# Binding a strand and its neighbouring helices on GTP cyclohydrolase 1

The surface to be covered on GTP cyclohydrolase 1 from Ferroacidibacillus organovorans consists of a β-strand near the C-terminus and the helices and loop around it. The binder is a 66-residue miniprotein.

Target sequence: MAHVDQEKIQAAVRMILEAVGENPDREGLLETPARVGRLYAEVFAGLHQDPREQLQTIFNEDHNELVLVKDITFYSMCEHHLVPFFGKAHVAYIPQGAKITGLSKLARLVESAARRPQLQERLTATVADSLVDQLDPLGVAVMVEAEHMCMAMRGVNKPGTKTLTTAVRGAFLEDSHRRAEVFQMMRQ

Starting binder: VILTEDQFEQLIDFLAGLPVQNMEVEIGDVTEDPDDPRFDVRVDAVDRDGEPFDREVDAFIEEIRR

Here is the predicted structure of the unmutated complex.
């Protein structure tokens, strides 16, 4: 089944409301199951997408310099409790073999990879590996910085805690100068 | 570990240079005095074989905290 079953979600939400001791028929909650159904159809849409397919390969022999897109906003769901983690992704690659993609496609890649239950480190690796698989670049560097609602809501230690994950492939793994430079650009 | 702003920047620069395939850094702003920013930092780094890269990170943290 390759879609989000909103009717099943609505029934489950009603059950959750009853289980926590609420009255799902009270005025403020009458539409809540339907709203959550629509919300989950949006935030889990990536489960039915291949992130690699968001990258449209374009051949351009004159473009072999670093490509960097910073501050890509994303929202994702932590698989531990199905609560959000969210923040910014920074994506860089060095083309080779004349294969590039549009800058807007990098943002769509991140969105597709983010819209599923997962872990932050998996999101980071999926974005990096999707670029490797689709564009065969000389190198890839990805940095994701995020805030996790499960930590904020449960009072785990420190409000405002951010988690930073990185993934590097190819030239950025092998060349310390390129690696340091790109991460400095991402933190700018 | 709790670092000053200068120590934190030194650590981030060091981490950016490490030959690790994947890295996770947890950063908490624990500043009490606005003129003296403080950061609680924890690092998990793995090399290309998936093995922990802890010794170099720990040694560097000790160095910058002196």
């Amino acid at each position: 089944m390759a879609h989000v079953d909103q009717e099943k979600i609505q029934a489950a939400v009603r059950m959750i409301l009853e289980a926590v001791g609420e009255n799902p028929d009270r005025e403020g909650l009458l539409e809540t199951p339907a709203r959550v159904g629509r919300l989950y159809a949006e935030v889990f849409a990536g489960l039915h997408q291949d992130p690699r397919e968001q990258l449209q390969t374009i051949f351009n022999e004159d473009h072999n310099e670093l490509v960097l897109v910073k501050d890509i906003t994303f929202y994702s769901m932590c698989e531990h409790h199905l609560v959000p983690f969210f923040g910014k992704a920074h994506v860089a690659y060095i083309p080779q073999g004349a294969k590039i993609t549009g800058l807007s496609k990098l943002a769509r890649l991140v969105e597709s990879a983010a819209r599923r239950p997962q872990l932050q480190e998996r999101l980071t690796a999926t974005v990096a590996d999707s670029l490797v698989d689709q564009l065969d670049p000389l190198g890839v560097a990805v940095m994701v910085e995020a805030e996790h609602m499960c930590m904020a809501m449960r009072g785990v230690n420190k409000p405002g805690t951010k988690t930073l994950t990185t993934a590097v492939r190819g030239a950025f793994l092998e060349d310390s100068h390129r690696r340091a430079e790109v991460f400095q650009m991402m933190r700018q | 570990v709790i670092l000053t702003e200068d120590q934190f920047e030194q650590l981030i620069d060091f981490l950016a240079g490490l030959p690790v395939q994947n890295m996770e850094v947890e950063i908490g702003d624990v500043t009490e005095d606005p003129d003296d920013p403080r950061f609680d930092v924890r690092v998990d780094a793995v090399d290309r074989d998936g093995e922990p890269f802890d010794r170099e990170v720990d040694a560097f943290i000790e160095e910058i905290r002196r």

Every verdict on binding here is computed from structures that are themselves predicted, so nothing is measured. Each mutant is compared with the parent sequence, meaning the best design so far. Below, residues numbered up to 66 are the binder's, and those above 100 are the target's.

## The binder's second strand

Q: What does N22W, in the second strand, do?

A: It is expected to hurt. Neither version can be placed reliably on the target, so no contact explains the loss.

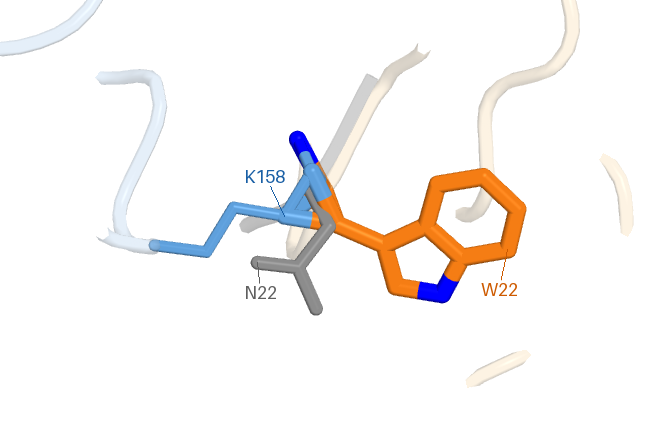
N22W near target K158, with the earlier binder overlaid on the new pose (old side chain gray, new orange, target blue). Each close-up shows one of several predicted models, with close polar atoms joined by dashes; the discussion ignores those that don't recur across predictions.

Q: How does N22T+E24G+V25Y compare with the start?

A: This mutant is predicted to bind worse. Its position on the target is also uncertain, and the three strand replacements cannot be judged separately.

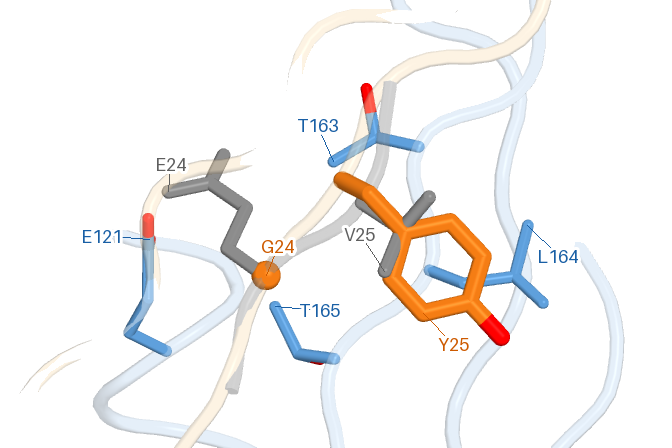
V25Y and E24G with target E121, T163, L164 and T165.

Q: What about V25Y alone?

A: A weaker binder is expected. Tyrosine is thus unfavorable here by itself, though there is no dependable pose to show why. The start remains the parent sequence.

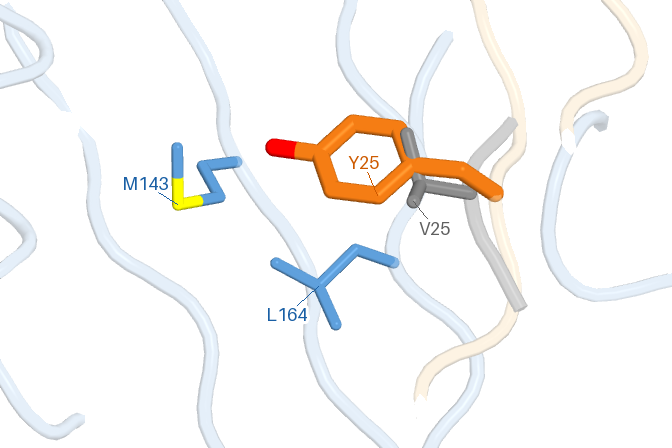
V25Y beside target M143 and L164.

Q: What follows from Q21A?

A: The modelled interface improves greatly, and Q21A is carried forward. The binder now takes a definite position, with the backbone of A21 hydrogen-bonded to the backbone of target V168 and to R169. Since these bonds need no side chain, alanine probably helps by being small enough to let the strands meet.

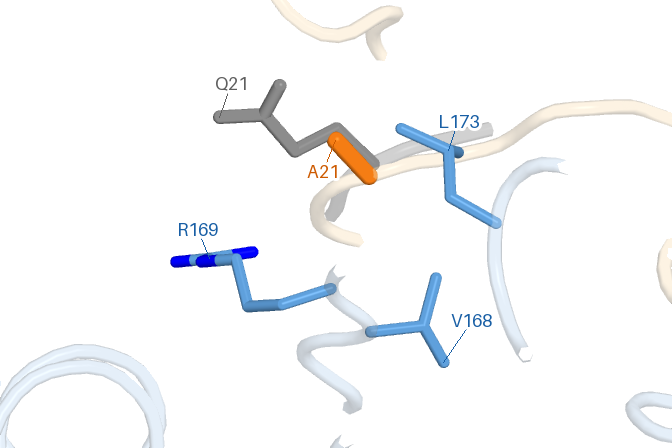
Q21A with target V168, R169 and L173.

Q: Further along the strand, how does V25W+G28Q fare?

A: It is predicted to bind far worse. In the parent sequence, V25 pairs its backbone with target L164 and G28 grazes T161; the mutant has no settled pose. As tyrosine also hurt at 25, a large ring there may obstruct strand pairing, although G28Q could contribute.

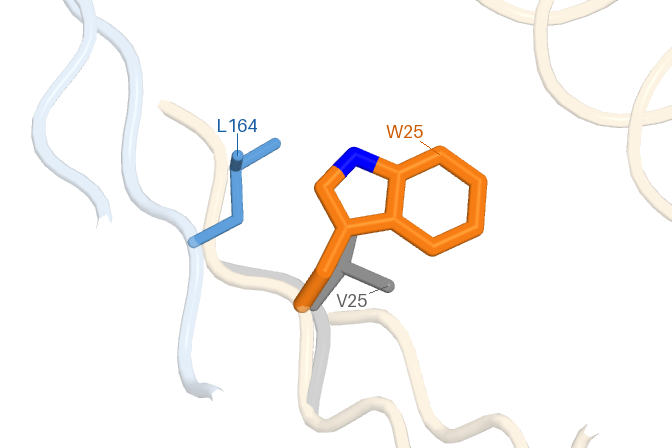
V25W next to target L164.

## The first helix and the face of the strand

Q: What is the effect of A16L+E24F?

A: The pair is expected to help a great deal and enters the parent sequence. In the binder's first helix, A16 lay against target A180 and made a backbone hydrogen bond to R179. L16 instead reaches M143, F183 and R187, a largely nonpolar patch suited to leucine, and binder D13 gains a salt bridge to R187.

On the strand, E24 held a negative charge near target E121. F24 rests against that residue without the repulsion and still touches T163 and T165. Either replacement could account for much of the gain.

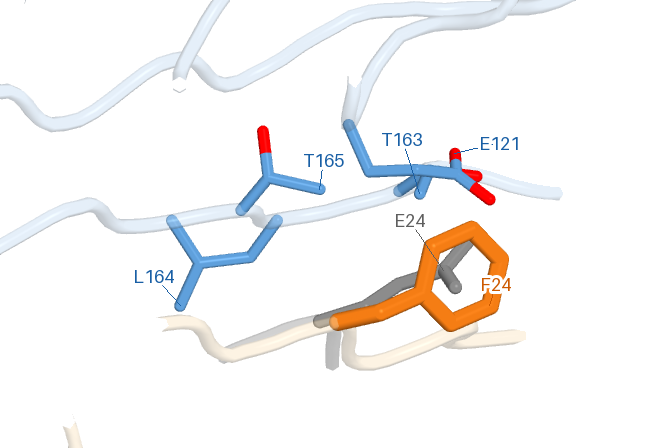
E24F among target E121, T163, L164 and T165.

Q: Where does F8L+V20I+F24A rank?

A: It is expected to be a stronger binder, and all three replacements are kept. Position 8 has no lasting target contact with either residue, and I20 brushes V168 and L173 as valine did. A24 still touches E121 but gives up T163 and T165. These contacts do not explain the gain, but they suggest that position 24 needs no ring.

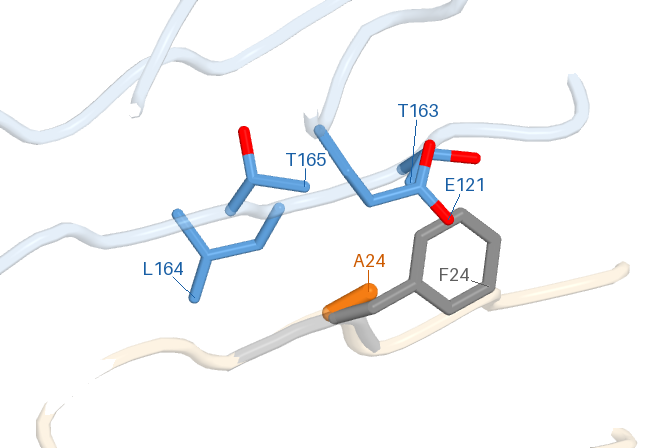
F24A with target E121, T163, L164 and T165.

Q: What happens with L16A+A24S?

A: The modelled interface deteriorates sharply. A16 regains its backbone bond to R179 but loses M143, F183 and R187, and binder A21 loses a contact it had with L173. S24 touches E121 just as alanine did, so the missing leucine is the likelier cause.

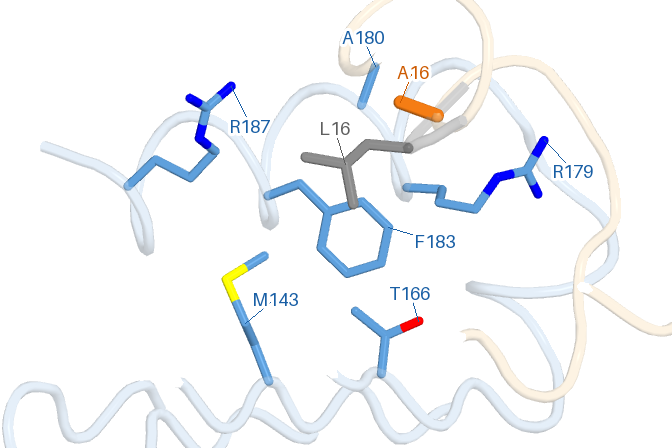
L16A with target M143, R179, A180, F183 and R187.

## Loops, helix and strand around the centre

Q: How does the loop replacement R48I affect binding?

A: Predicted binding is about the same, and R48 stays. Isoleucine preserves the contact with target L173 but cannot form arginine's salt bridge to E174. That bridge appears dispensable, as charge pairs exposed to water often are.

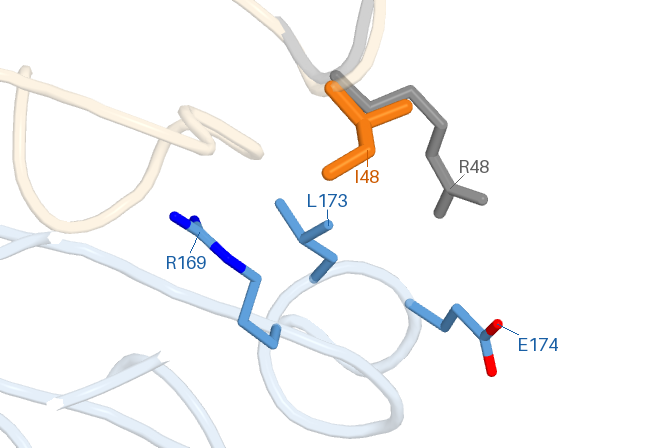
R48I near target R169, L173 and E174.

Q: What does I12T+L18V do?

A: It is expected to hurt. The contacts offer no clear reason: position 12 still skims L164 and R187, and the backbone at 18 still bonds to R179. Threonine is more polar than isoleucine and less suited to a helix, so the cost may lie in the binder's own fold.

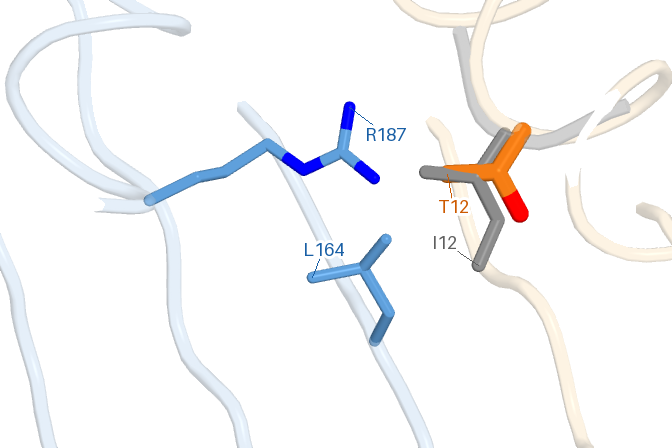
I12T with target L164 and R187.

Q: And L15V+E26H?

A: The modelled interface holds roughly level, so the parent sequence stands. Neither residue at 15 engages the target steadily. E26 only grazed M151, K162 and T163, whereas H26 lies against T163 and hydrogen-bonds to it. Any benefit may be offset as binder D44 nears the like-charged E121 and A21 loses L173.

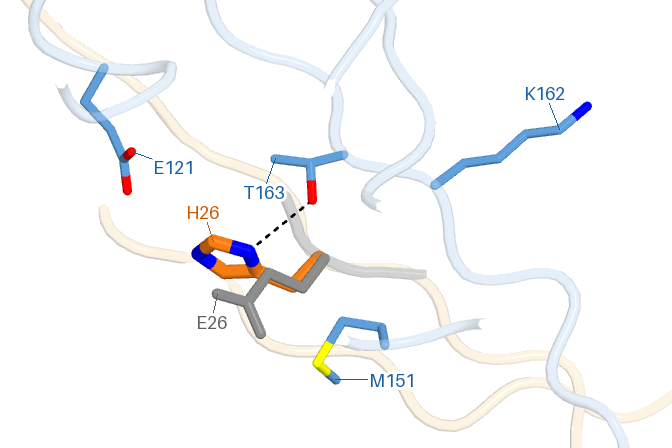
E26H with target E121, M151, K162 and T163.

Q: How does I12D+P19Y compare?

A: It is expected to be a much weaker binder. I12 lightly touched L164 and R187, and P19 did the same with L173 and R179, yet the mutant cannot be placed with confidence. These residues may matter more for shaping the helix and loop than for direct contact.

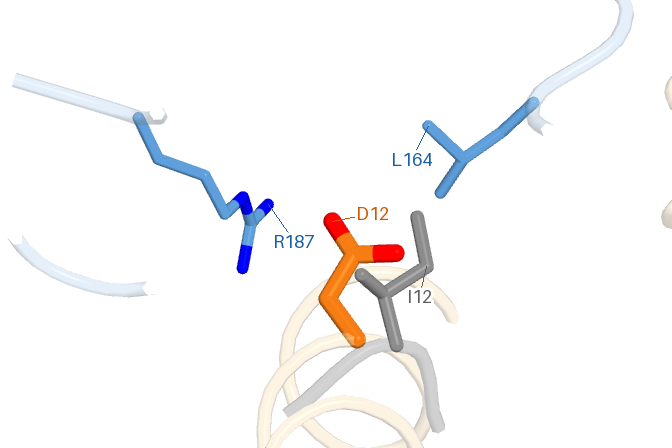
I12D near target L164 and R187, with the mutant overlaid on the parent sequence's pose.

Q: What if the combination is I12D+P19E?

A: Predicted binding is again far worse. The same light contacts give way to an uncertain pose. Two very different residues at 19 give one result, which points to the shared aspartate at 12, but both mutants also lose proline, so the cause is not isolated.

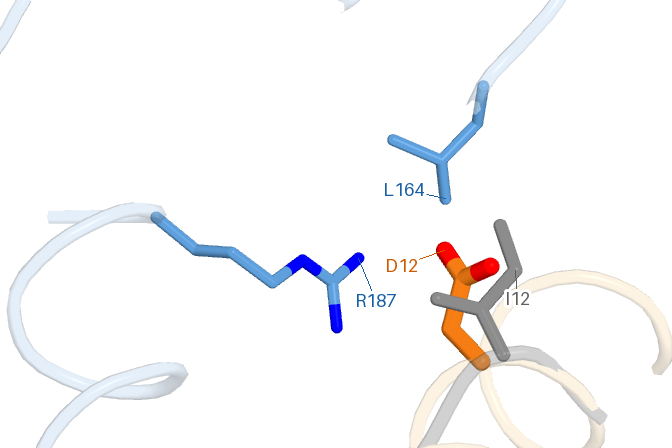
I12D beside target L164 and R187, with this mutant superimposed on the parent sequence's pose.

## Side chains along the strand and helix

Q: What comes of L18I+A24L+I27R?

A: Little change in binding is expected, and none of the three is kept. I18 retains the backbone bond to R179, L24 adds T163 and T165 to its E121 contact, and binder M23 now touches L164. R27 stays paired with the backbone of K162 and leans on that residue, but brings two positive charges together, which may cancel the extra packing.

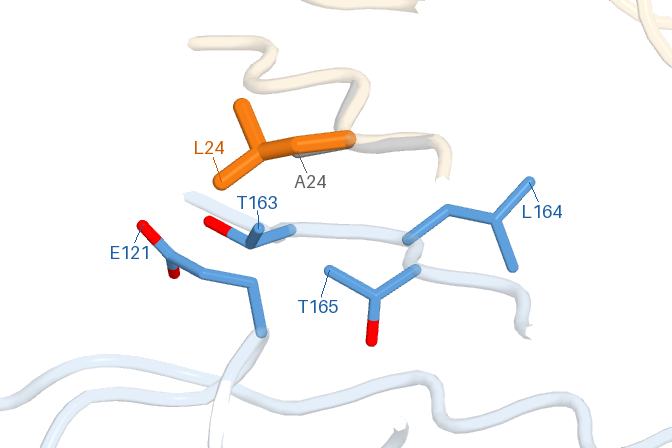
A24L with target E121, T163, L164 and T165.

Q: How does E9K+A21S+I27F fare?

A: It is predicted to bind about as well as the parent sequence, which is retained. K9 loses glutamate's salt bridge to R187. S21 keeps both backbone bonds and trades the L173 contact for another hydrogen bond to R169, while F27 keeps its backbone bond to K162 and adds packing there. Strand pairing survives, and the side-chain gains and losses may balance.

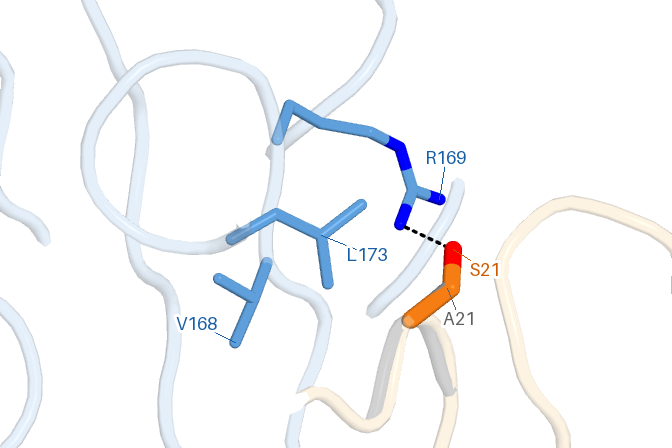
A21S with target V168, R169 and L173.

Q: What does L16D do alone?

A: The modelled interface deteriorates severely. D16 touches F183, forms a salt bridge to R187 and bonds to R179 through its backbone, but leucine's contact with M143 is gone. Binder D13 also loses its bridge to R187, and A21 loses L173. A new charge pair seems a poor substitute for covering this patch with a nonpolar side chain.

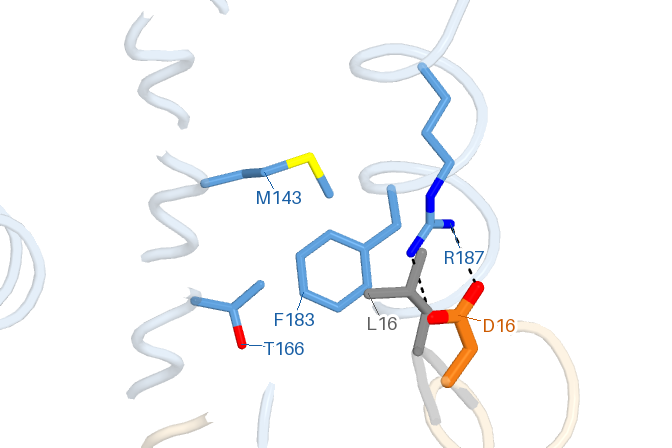
L16D with target M143, T166, F183 and R187.

## The whole interface

The best design is the start plus F8L+A16L+V20I+Q21A+E24A. It is predicted to bind far better than the start, with a confidently modelled interface.

Final binder: VILTEDQLEQLIDFLLGLPIANMAVEIGDVTEDPDDPRFDVRVDAVDRDGEPFDREVDAFIEEIRR

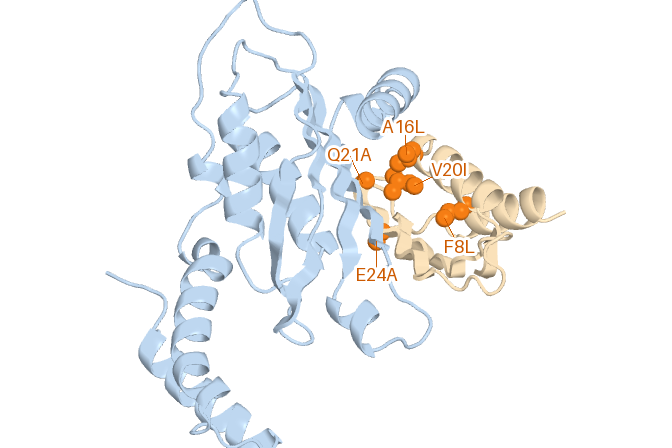
The final complex, with the target pale blue, the binder pale orange and side chains that differ from the start as orange spheres.

The predictions favor a binder strand whose positions 21, 23, 25 and 27 pair through the backbone with target V168, T166, L164 and K162. Position 21 does best with a small residue: alanine, with serine tolerated in combination. Valine suits 25, and the best-ranked designs have a nonpolar residue at 24, facing E121.

In the helix, they favor leucine at 16 against M143, F183 and R187, followed by backbone bonds from 17 and 18 to R179. Salt bridges join binder E9 and D13 to R187, D40 to K158, and R48 to E174, though the last can go at little predicted cost.

The predictions argue against glutamine at 21, large aromatics at 25 and aspartate at 16. With less certainty, because the replacements came in combination, they also disfavor alanine at 16, polar residues at 12 and the loss of proline at 19.